The starting design is an antibody Fv directed at a pathogenicity island protein, and it sits mainly against the target's β-strands. The structures and binding effects described here are plausible, but all are computed and none is measured.

Target sequence: MQAVKEDYNLDEQAQRIGLITGISNEIYYCSISYLSTVYLEYIDNTWTAWRESYIPKLNKRTSYKVIATGSFELVLARLKNYLNYIKRSK

Starting design: VH: QVQLQQSGPRLVRPSQTLSLTCAISGDSISSWVYFWSWIRQSPSRGLEWLGRTKVAPVRIIDYAVSVKSRITVNPDTSRNQFTLQLNSVTPEDTALYYCARSKVALRHGPFDYWGQGTLVTVSS VL: QSALTQPASVSGSPGQSITISCTGTSSNIGGYDSVSWYQQHPDKAPKVLLYDVSKRPSGVSSRFSGSKSGNTASLTISGLQAEDQADYHCSSEGDDTPYVFGGGTKLTVL

Co-folded model of the target and the binder:
Amino acid sequence: MQAVKEDYNLDEQAQRIGLITGISNEIYYCSISYLSTVYLEYIDNTWTAWRESYIPKLNKRTSYKVIATGSFELVLARLKNYLNYIKRSK
Amino acid sequence: QVQLQQSGPRLVRPSQTLSLTCAISGDSISSWVYFWSWIRQSPSRGLEWLGRTKVAPVRIIDYAVSVKSRITVNPDTSRNQFTLQLNSVTPEDTALYYCARSKVALRHGPFDYWGQGTLVTVSS
Amino acid sequence: QSALTQPASVSGSPGQSITISCTGTSSNIGGYDSVSWYQQHPDKAPKVLLYDVSKRPSGVSSRFSGSKSGNTASLTISGLQAEDQADYHCSSEGDDTPYVFGGGTKLTVL
Repeated sequence: MQAVKEDYNLDEQAQRIGLITGISNEIYYCSISYLSTVYLEYIDNTWTAWRESYIPKLNKRTSYKVIATGSFELVLARLKNYLNYIKRSK
Repeated sequence: QVQLQQSGPRLVRPSQTLSLTCAISGDSISSWVYFWSWIRQSPSRGLEWLGRTKVAPVRIIDYAVSVKSRITVNPDTSRNQFTLQLNSVTPEDTALYYCARSKVALRHGPFDYWGQGTLVTVSS
Repeated sequence: QSALTQPASVSGSPGQSITISCTGTSSNIGGYDSVSWYQQHPDKAPKVLLYDVSKRPSGVSSRFSGSKSGNTASLTISGLQAEDQADYHCSSEGDDTPYVFGGGTKLTVL
């Protein structure tokens, strides 16, 4: 029998794709540009990845976009792909 | 433990600027996961959200439409505090002023920590 | 003028259930699931009772429950107790603001 050390630490799983812990087991984040931040948030027994973007020179203050909703593992995988896509577009 | 400690003058003359300070302990104003708000309360208007700021990664400031021409909210990261300035006050600005914290959330989290409140009177 | 309408006062006896309404429009309560309720005792800051319509923060009694239907949110307090005598405030997100509040309701426990 091997030591079953499945990674139940959500903080470490988020860190592996470049997210920073905001509040352990509740919200993680990373910057994707100077004006845009991605959050991975626990909402209503599911996880939601969403983006906040700020437009300082227009009357618009912030806009919000949902990237994915689902289990932690599903949303983390989709967020990883999203972050890789953003990097390639630069 | 998170505490929000308010200070500032309690009497302001009409047409002048109301200024209040909220000092934060047990948390950082530079958090990416909290907004810092000013809210006021009067008998005639009840509770009224005035504005909020989040400092990191970039300063984000939202103001209530009703006051946006007169309000400034300034974070001070070196002192771990933020201020309210409300210009051109009238007696209608007499109220009990609070600072408060909310979590960054897709559904705009509730205000979970509040300052002690400052009753500001605007009179000639 | 509050964006959300609450009754100015309600009353009840110990052990009864009471409901406080908070009515807005499709541009706030009707369009968002971000209704919060706050309890405020005299000379104290408000305290969160409910958020996201019906969720209770840790440490808030299950006697407090929340719901919404259309443009109206409701706070229900069951098993009314003397310490429930306080002011109650609702809030919601709106189309052009993260927060609008109701005018508040004074609950008297007789």

HC and LC mark the binder's heavy and light chains, and numbering runs sequentially along each chain, not by an antibody scheme.

The HC makes most of the contacts. In CDR-H1, Trp32 and Val33 lie against target Tyr29 and its neighbours. In CDR-H2, Val58 meets the target loop at Tyr34 and Leu35, while Ile60 rests on target Tyr54 and Thr62. In CDR-H3, Val104 and Leu106 share target Trp50, flanked by salt bridges from HC Lys103 to target Glu26 and from HC Arg107 to target Asp44. LC Lys55 also pairs with that aspartate, and the like-charged LC Asp52 sits close by.

Each design is compared with its parent, the best design so far.

## Design 1: HC V104F

What HC V104F produces is weaker predicted binding. The valine sits against target Tyr39 and Trp50. Phenylalanine keeps both and reaches target Glu52 and Arg61, but the extra contact brings no benefit, suggesting that the site suits a compact side chain.

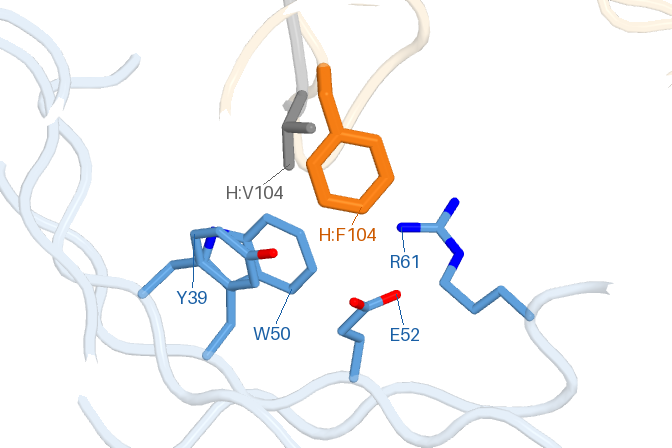
HC V104F, with the old side chain in gray, the new one in orange, and target Tyr39, Trp50, Glu52 and Arg61 in blue. Throughout, dashed lines are the polar contacts of just the one model drawn; the text follows the consensus of the predictions, so the two can differ.

## Design 2: HC R59S + HC R107S

Compared with the parent, the binder carrying HC R59S + HC R107S shows a large loss of predicted affinity. HC Arg59 only grazes target Tyr54, whereas HC Arg107 pairs with target Asp44. The variant cannot be placed reliably. Losing the salt bridge is a likely cause, though neither substitution is tested alone.

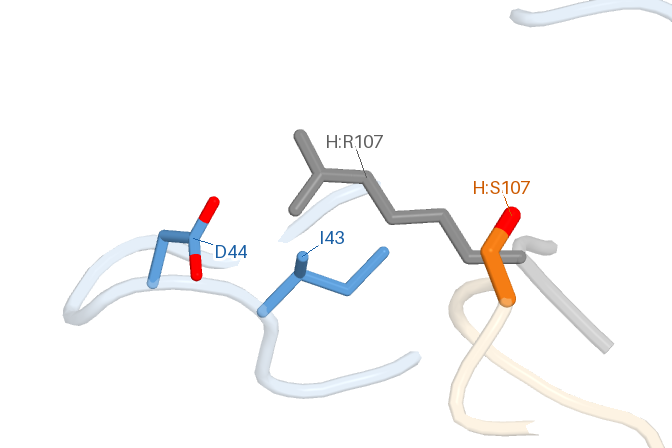
HC R107S, laid onto the parent's pose, beside target Ile43 and Asp44.

## Design 3: HC V33I + HC I61F

HC V33I + HC I61F versus the parent: about equivalent in predicted binding. HC Ile33 keeps the valine's contacts with target Gly22, Ile23 and Tyr29 but loses Ile27. HC Phe61 skims target Tyr54, as the isoleucine does, and also Arg61. The added bulk appears tolerated, but the parent stays.

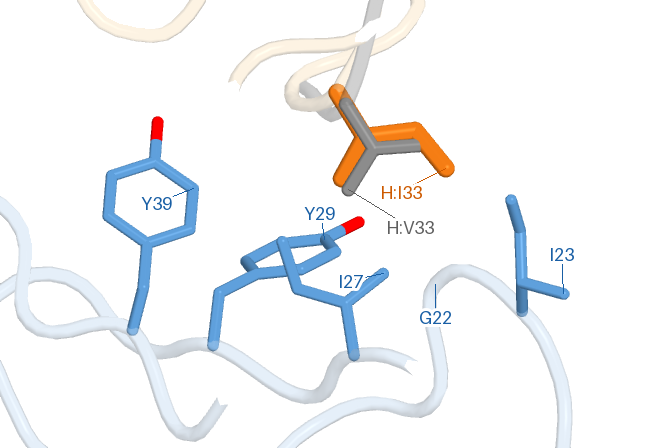
HC V33I among target Gly22, Ile23, Ile27 and Tyr29.

## Design 4: HC A105E + HC L106V

The HC A105E + HC L106V variant is predicted to bind far less tightly than the parent. HC Ala105 lightly touches target Glu41 and Trp50, while HC Leu106 lies against target Ile43 and Trp50 and makes a backbone hydrogen bond to Glu41. No dependable pose emerges for the variant. Glutamate may repel target Glu41, and valine may be too short to replace leucine.

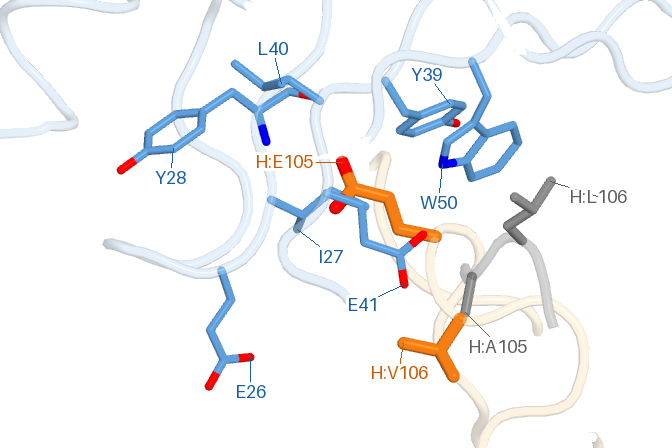
HC A105E + HC L106V, laid onto the parent's pose, near target Tyr39, Glu41 and Trp50.

## Design 5: HC L106W

If you make HC L106W, predicted binding goes down sharply. Leucine fits against target Ile43 and Trp50, but with tryptophan the binder's placement is uncertain. The double ring is plausibly too large for this site.

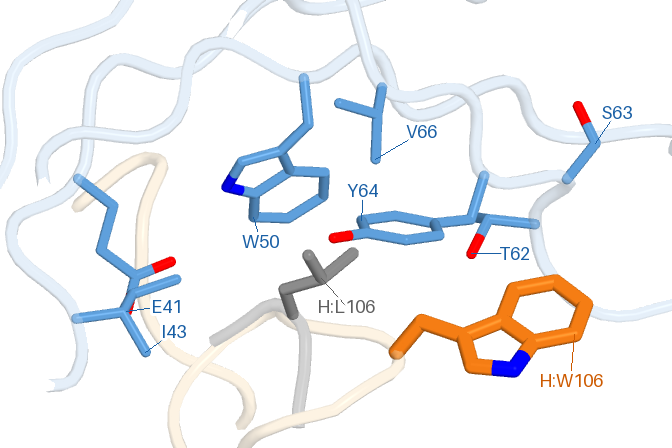
HC L106W near target Glu41, Ile43, Trp50, Tyr64 and Val66.

## Design 6: HC I61D + LC K55N

HC I61D + LC K55N: a better binder by prediction. HC Asp61 gives up the isoleucine's faint touch on target Tyr54, and LC Asn55 replaces the lysine's packing and salt bridge at target Asp44 with a hydrogen bond. HC Ile60 gains contact with target Glu52. These contacts do not clearly explain the gain, and both substitutions pass into the new parent.

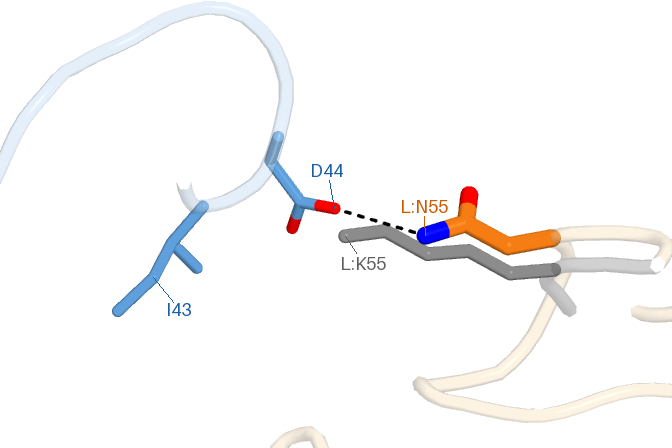
LC K55N beside target Ile43 and Asp44.

## Design 7: HC W32G

HC W32G produces much tighter predicted binding. Tryptophan covers target Tyr29, Ser31 and Thr37 and makes a backbone hydrogen bond to Tyr39. Glycine keeps that bond and adds one to target Tyr29.

Nearby, HC Pro57 settles onto target Tyr29, HC Lys54 bonds to target Tyr39 and HC Val33 regains target Ile27, although HC Ile60 leaves target Thr62 and LC Asn55 loses its hydrogen bond. Removing the bulky ring probably lets the loops seat more closely. This design becomes the parent.

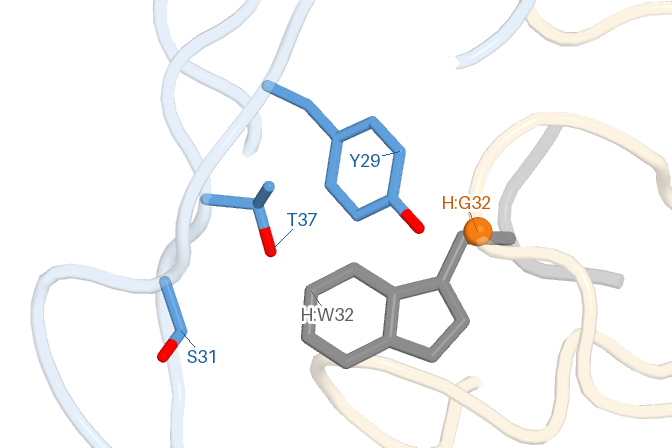
HC W32G beside target Tyr29, Ser31 and Thr37.

## Design 8: HC A105F + LC T97W

Against the parent, HC A105F + LC T97W shows a large loss of computed affinity. Like the alanine, HC Phe105 only brushes target Glu41 and Trp50. LC Trp97 just reaches target Arg61, where threonine has no stable contact, and HC Val58 loses target Ser36. Neither ring finds a real packing partner, but the contacts leave the size of the loss unexplained.

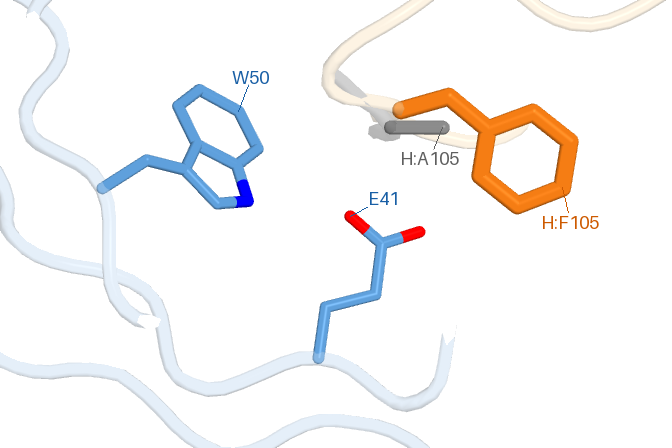
HC A105F beside target Glu41 and Trp50.

## Design 9: HC G32F + HC H108Y + LC P98W

HC G32F + HC H108Y + LC P98W versus the parent: far weaker in prediction. HC Phe32 trades the backbone bond to target Tyr29 for packing, and HC Tyr108 loses the histidine's contact with target Tyr64. LC Trp98 newly meets target Lys60, Thr62 and Tyr64.

HC Lys54 and Pro57 lose the contacts they gain with HC Gly32. This fits the idea that a ring there obstructs seating, though the other substitutions may contribute.

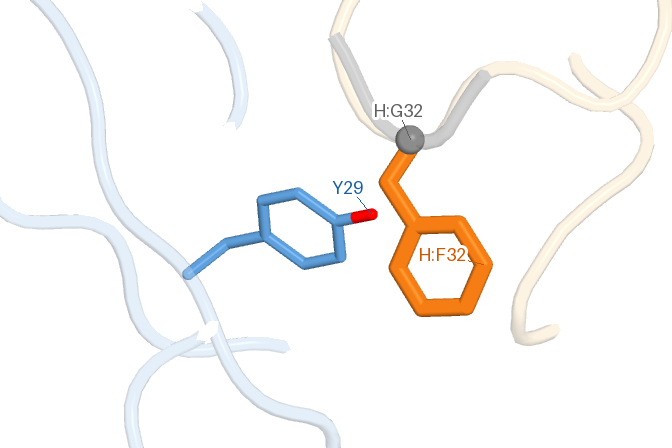
HC G32F beside target Tyr29.

## Design 10: HC F35M + LC T97R

The HC F35M + LC T97R variant is expected to bind about as tightly as the parent. Methionine drops the phenylalanine's marginal contact with target Glu52, and neither residue at LC 97 holds the target steadily. The bond from HC Gly32 to target Tyr39 and the contact of HC Val58 with target Ser36 disappear at no evident cost. Neither substitution is kept.

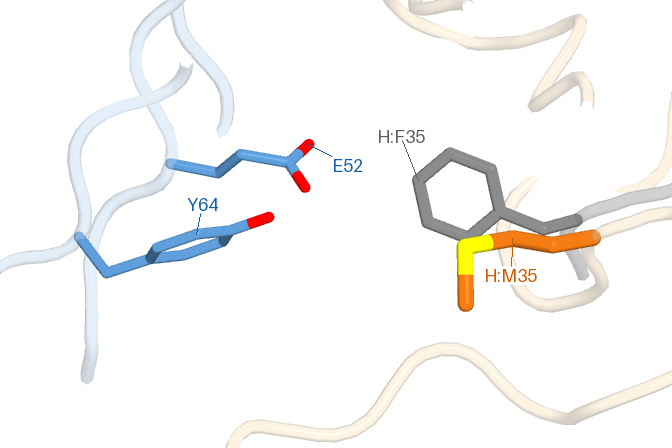
HC F35M near target Glu52 and Tyr64.

## Design 11: HC L106F + HC H108I + LC N55K

If you make HC L106F + HC H108I + LC N55K, predicted binding goes up. HC Phe106 retains the backbone bond to target Glu41 and the contact with Trp50, exchanging target Ile43 for Tyr64 and Val66. HC Ile108 touches target Tyr64 more lightly than histidine does, and LC Lys55 restores the salt bridge to target Asp44.

HC Arg52 and Ile60 also engage target Thr62, and HC Asp61 gains a backbone bond to target Arg61. A single ring may fill the hydrophobic patch without tryptophan's excess bulk, but no substitution can take the credit alone. All three enter the parent.

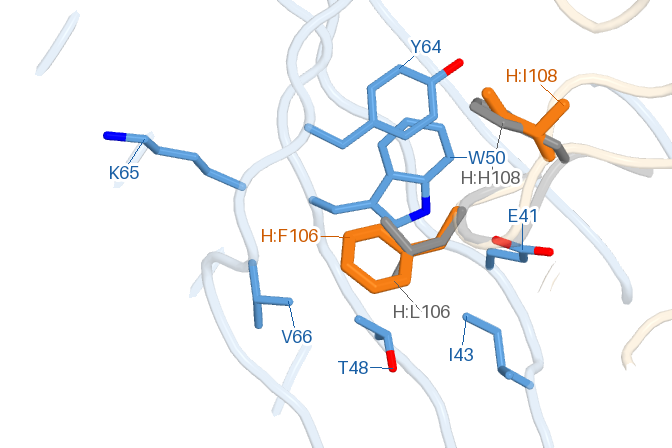
HC L106F + HC H108I near target Glu41, Ile43, Trp50, Tyr64 and Val66.

## Design 12: HC P57L

HC P57L: a much worse binder, as modelled. Proline nestles against target Tyr29, Ser31 and Thr37, of which leucine keeps only Ser31. Among other losses, HC Val58 leaves target Leu35 and HC Arg52 releases target Thr62. Proline's compact, rigid ring probably both fits the surface and shapes CDR-H2.

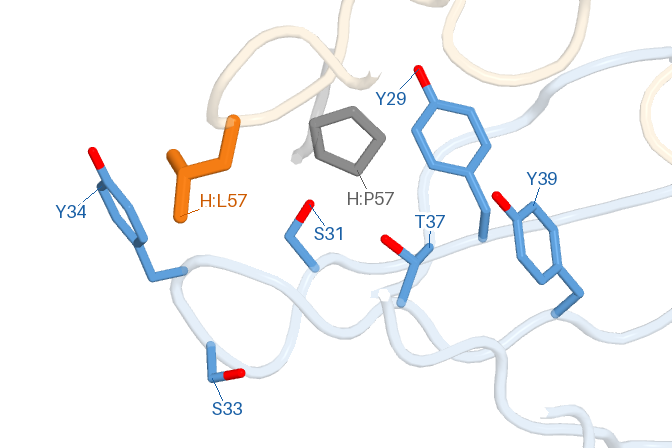
HC P57L near target Tyr29, Ser31 and Thr37.

## Design 13: HC V58L

What HC V58L produces is weaker computed binding. Both side chains contact target Tyr34, Leu35 and Ser36, but with leucine HC Asp62 loses its hold on target Arg61 and HC Gly32 its bond to target Tyr39. The longer side chain may nudge the binder out of position.

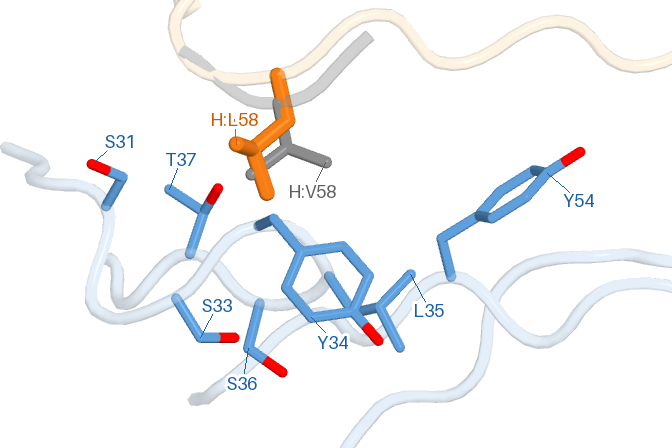
HC V58L against target Tyr34, Leu35 and Ser36.

## Design 14: HC D61N

Compared with the parent, the binder carrying HC D61N loses predicted affinity. Asparagine keeps the backbone bond to target Tyr54 but not the one to Arg61. Bonds from HC Asp62 to target Arg61 and from HC Arg52 to target Thr62 also go. Since the side chains are similar in size, the negative charge may help hold this segment near the arginine.

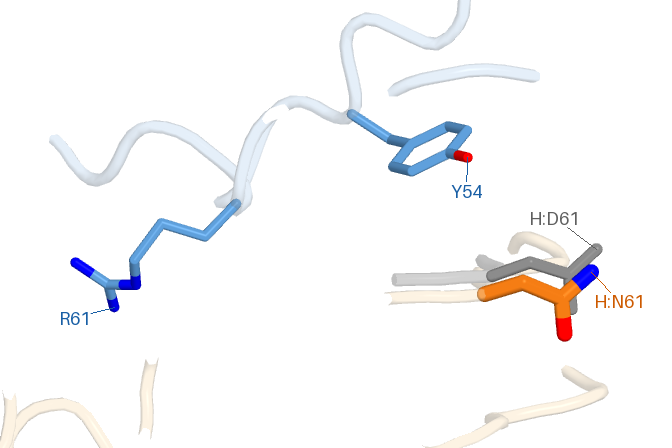
HC D61N beside target Tyr54 and Arg61.

## Design 15: HC V104N

HC V104N versus the parent: predicted to be weaker. Asparagine replaces the valine's packing against target Tyr39 and Trp50 with hydrogen bonds to Tyr39 and Glu52. These apparently do not repay the lost hydrophobic contact. With phenylalanine also unfavorable, the position seems to need a side chain both small and nonpolar.

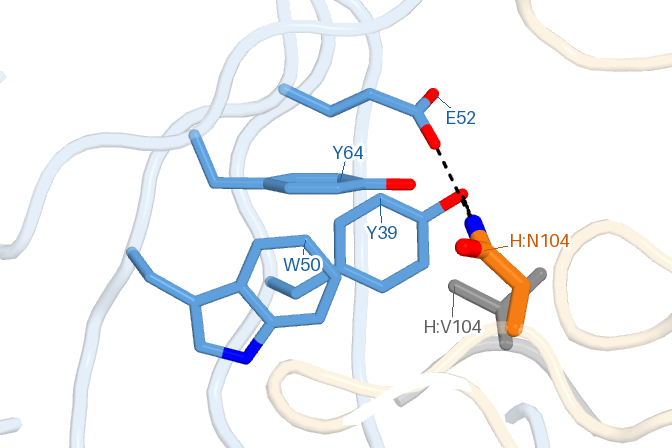
HC V104N among target Tyr39, Trp50, Glu52 and Tyr64.

## Design 16: HC S31H + HC A105D + HC I108V

The HC S31H + HC A105D + HC I108V variant is predicted to bind far less tightly than the parent. HC His31 bonds to the backbone of target Gly22, whereas serine only skims target Tyr29. HC Val108 loses the light touch on target Tyr64, and HC Asp105 puts a negative charge beside target Glu41. Repulsion is a plausible cause, as with HC A105E, but neither acidic substitution is isolated.

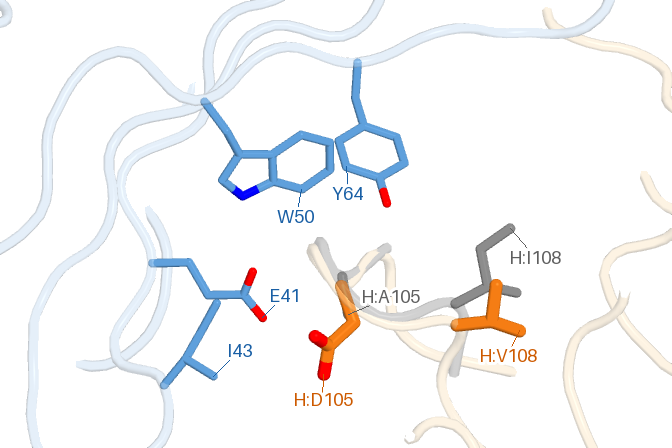
HC A105D + HC I108V near target Glu41, Ile43, Trp50 and Tyr64.

## The best design and what the predictions favor

Design 11 is the best overall, with far better predicted binding than the start. It carries HC W32G + HC I61D + HC L106F + HC H108I, and its LC is back to the starting sequence.

Final design: VH: QVQLQQSGPRLVRPSQTLSLTCAISGDSISSGVYFWSWIRQSPSRGLEWLGRTKVAPVRIDDYAVSVKSRITVNPDTSRNQFTLQLNSVTPEDTALYYCARSKVAFRIGPFDYWGQGTLVTVSS VL: QSALTQPASVSGSPGQSITISCTGTSSNIGGYDSVSWYQQHPDKAPKVLLYDVSKRPSGVSSRFSGSKSGNTASLTISGLQAEDQADYHCSSEGDDTPYVFGGGTKLTVL

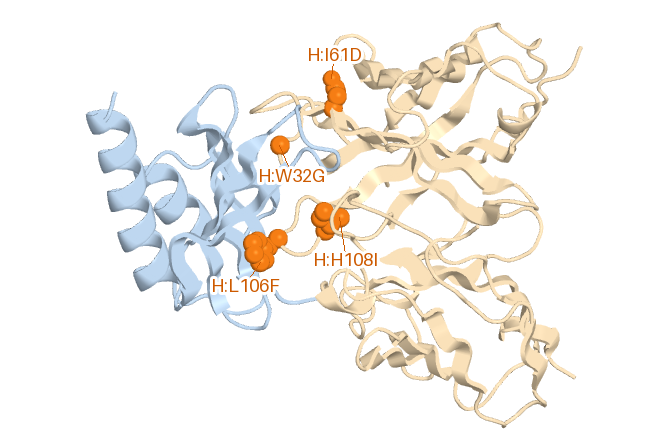
The final complex, with the target in pale blue, the binder in pale orange and side chains that differ from the start as orange spheres.

The predictions favor a close fit around target Tyr29, with glycine at HC 32 and proline at HC 57, each strongly supported by a single substitution. Valine is preferred at HC 58, against the target's Tyr34 loop, and at HC 104, against target Tyr39 and Trp50. HC 106 suits leucine or, as in the best design, phenylalanine.

Around this core, the favored design places HC Asp61 near target Arg61, pairs HC Lys103 with target Glu26, and sets HC Arg107 and LC Lys55 against target Asp44. Of these, only the HC aspartate is tested alone.

The predictions argue against aromatic rings at HC 32, leucine at HC 57 or 58, bulky or polar residues at HC 104, and tryptophan at HC 106. Less certainly, because the evidence comes from combined substitutions, they favor keeping HC Arg107 and avoiding acidic or large replacements for HC Ala105 beside target Glu41.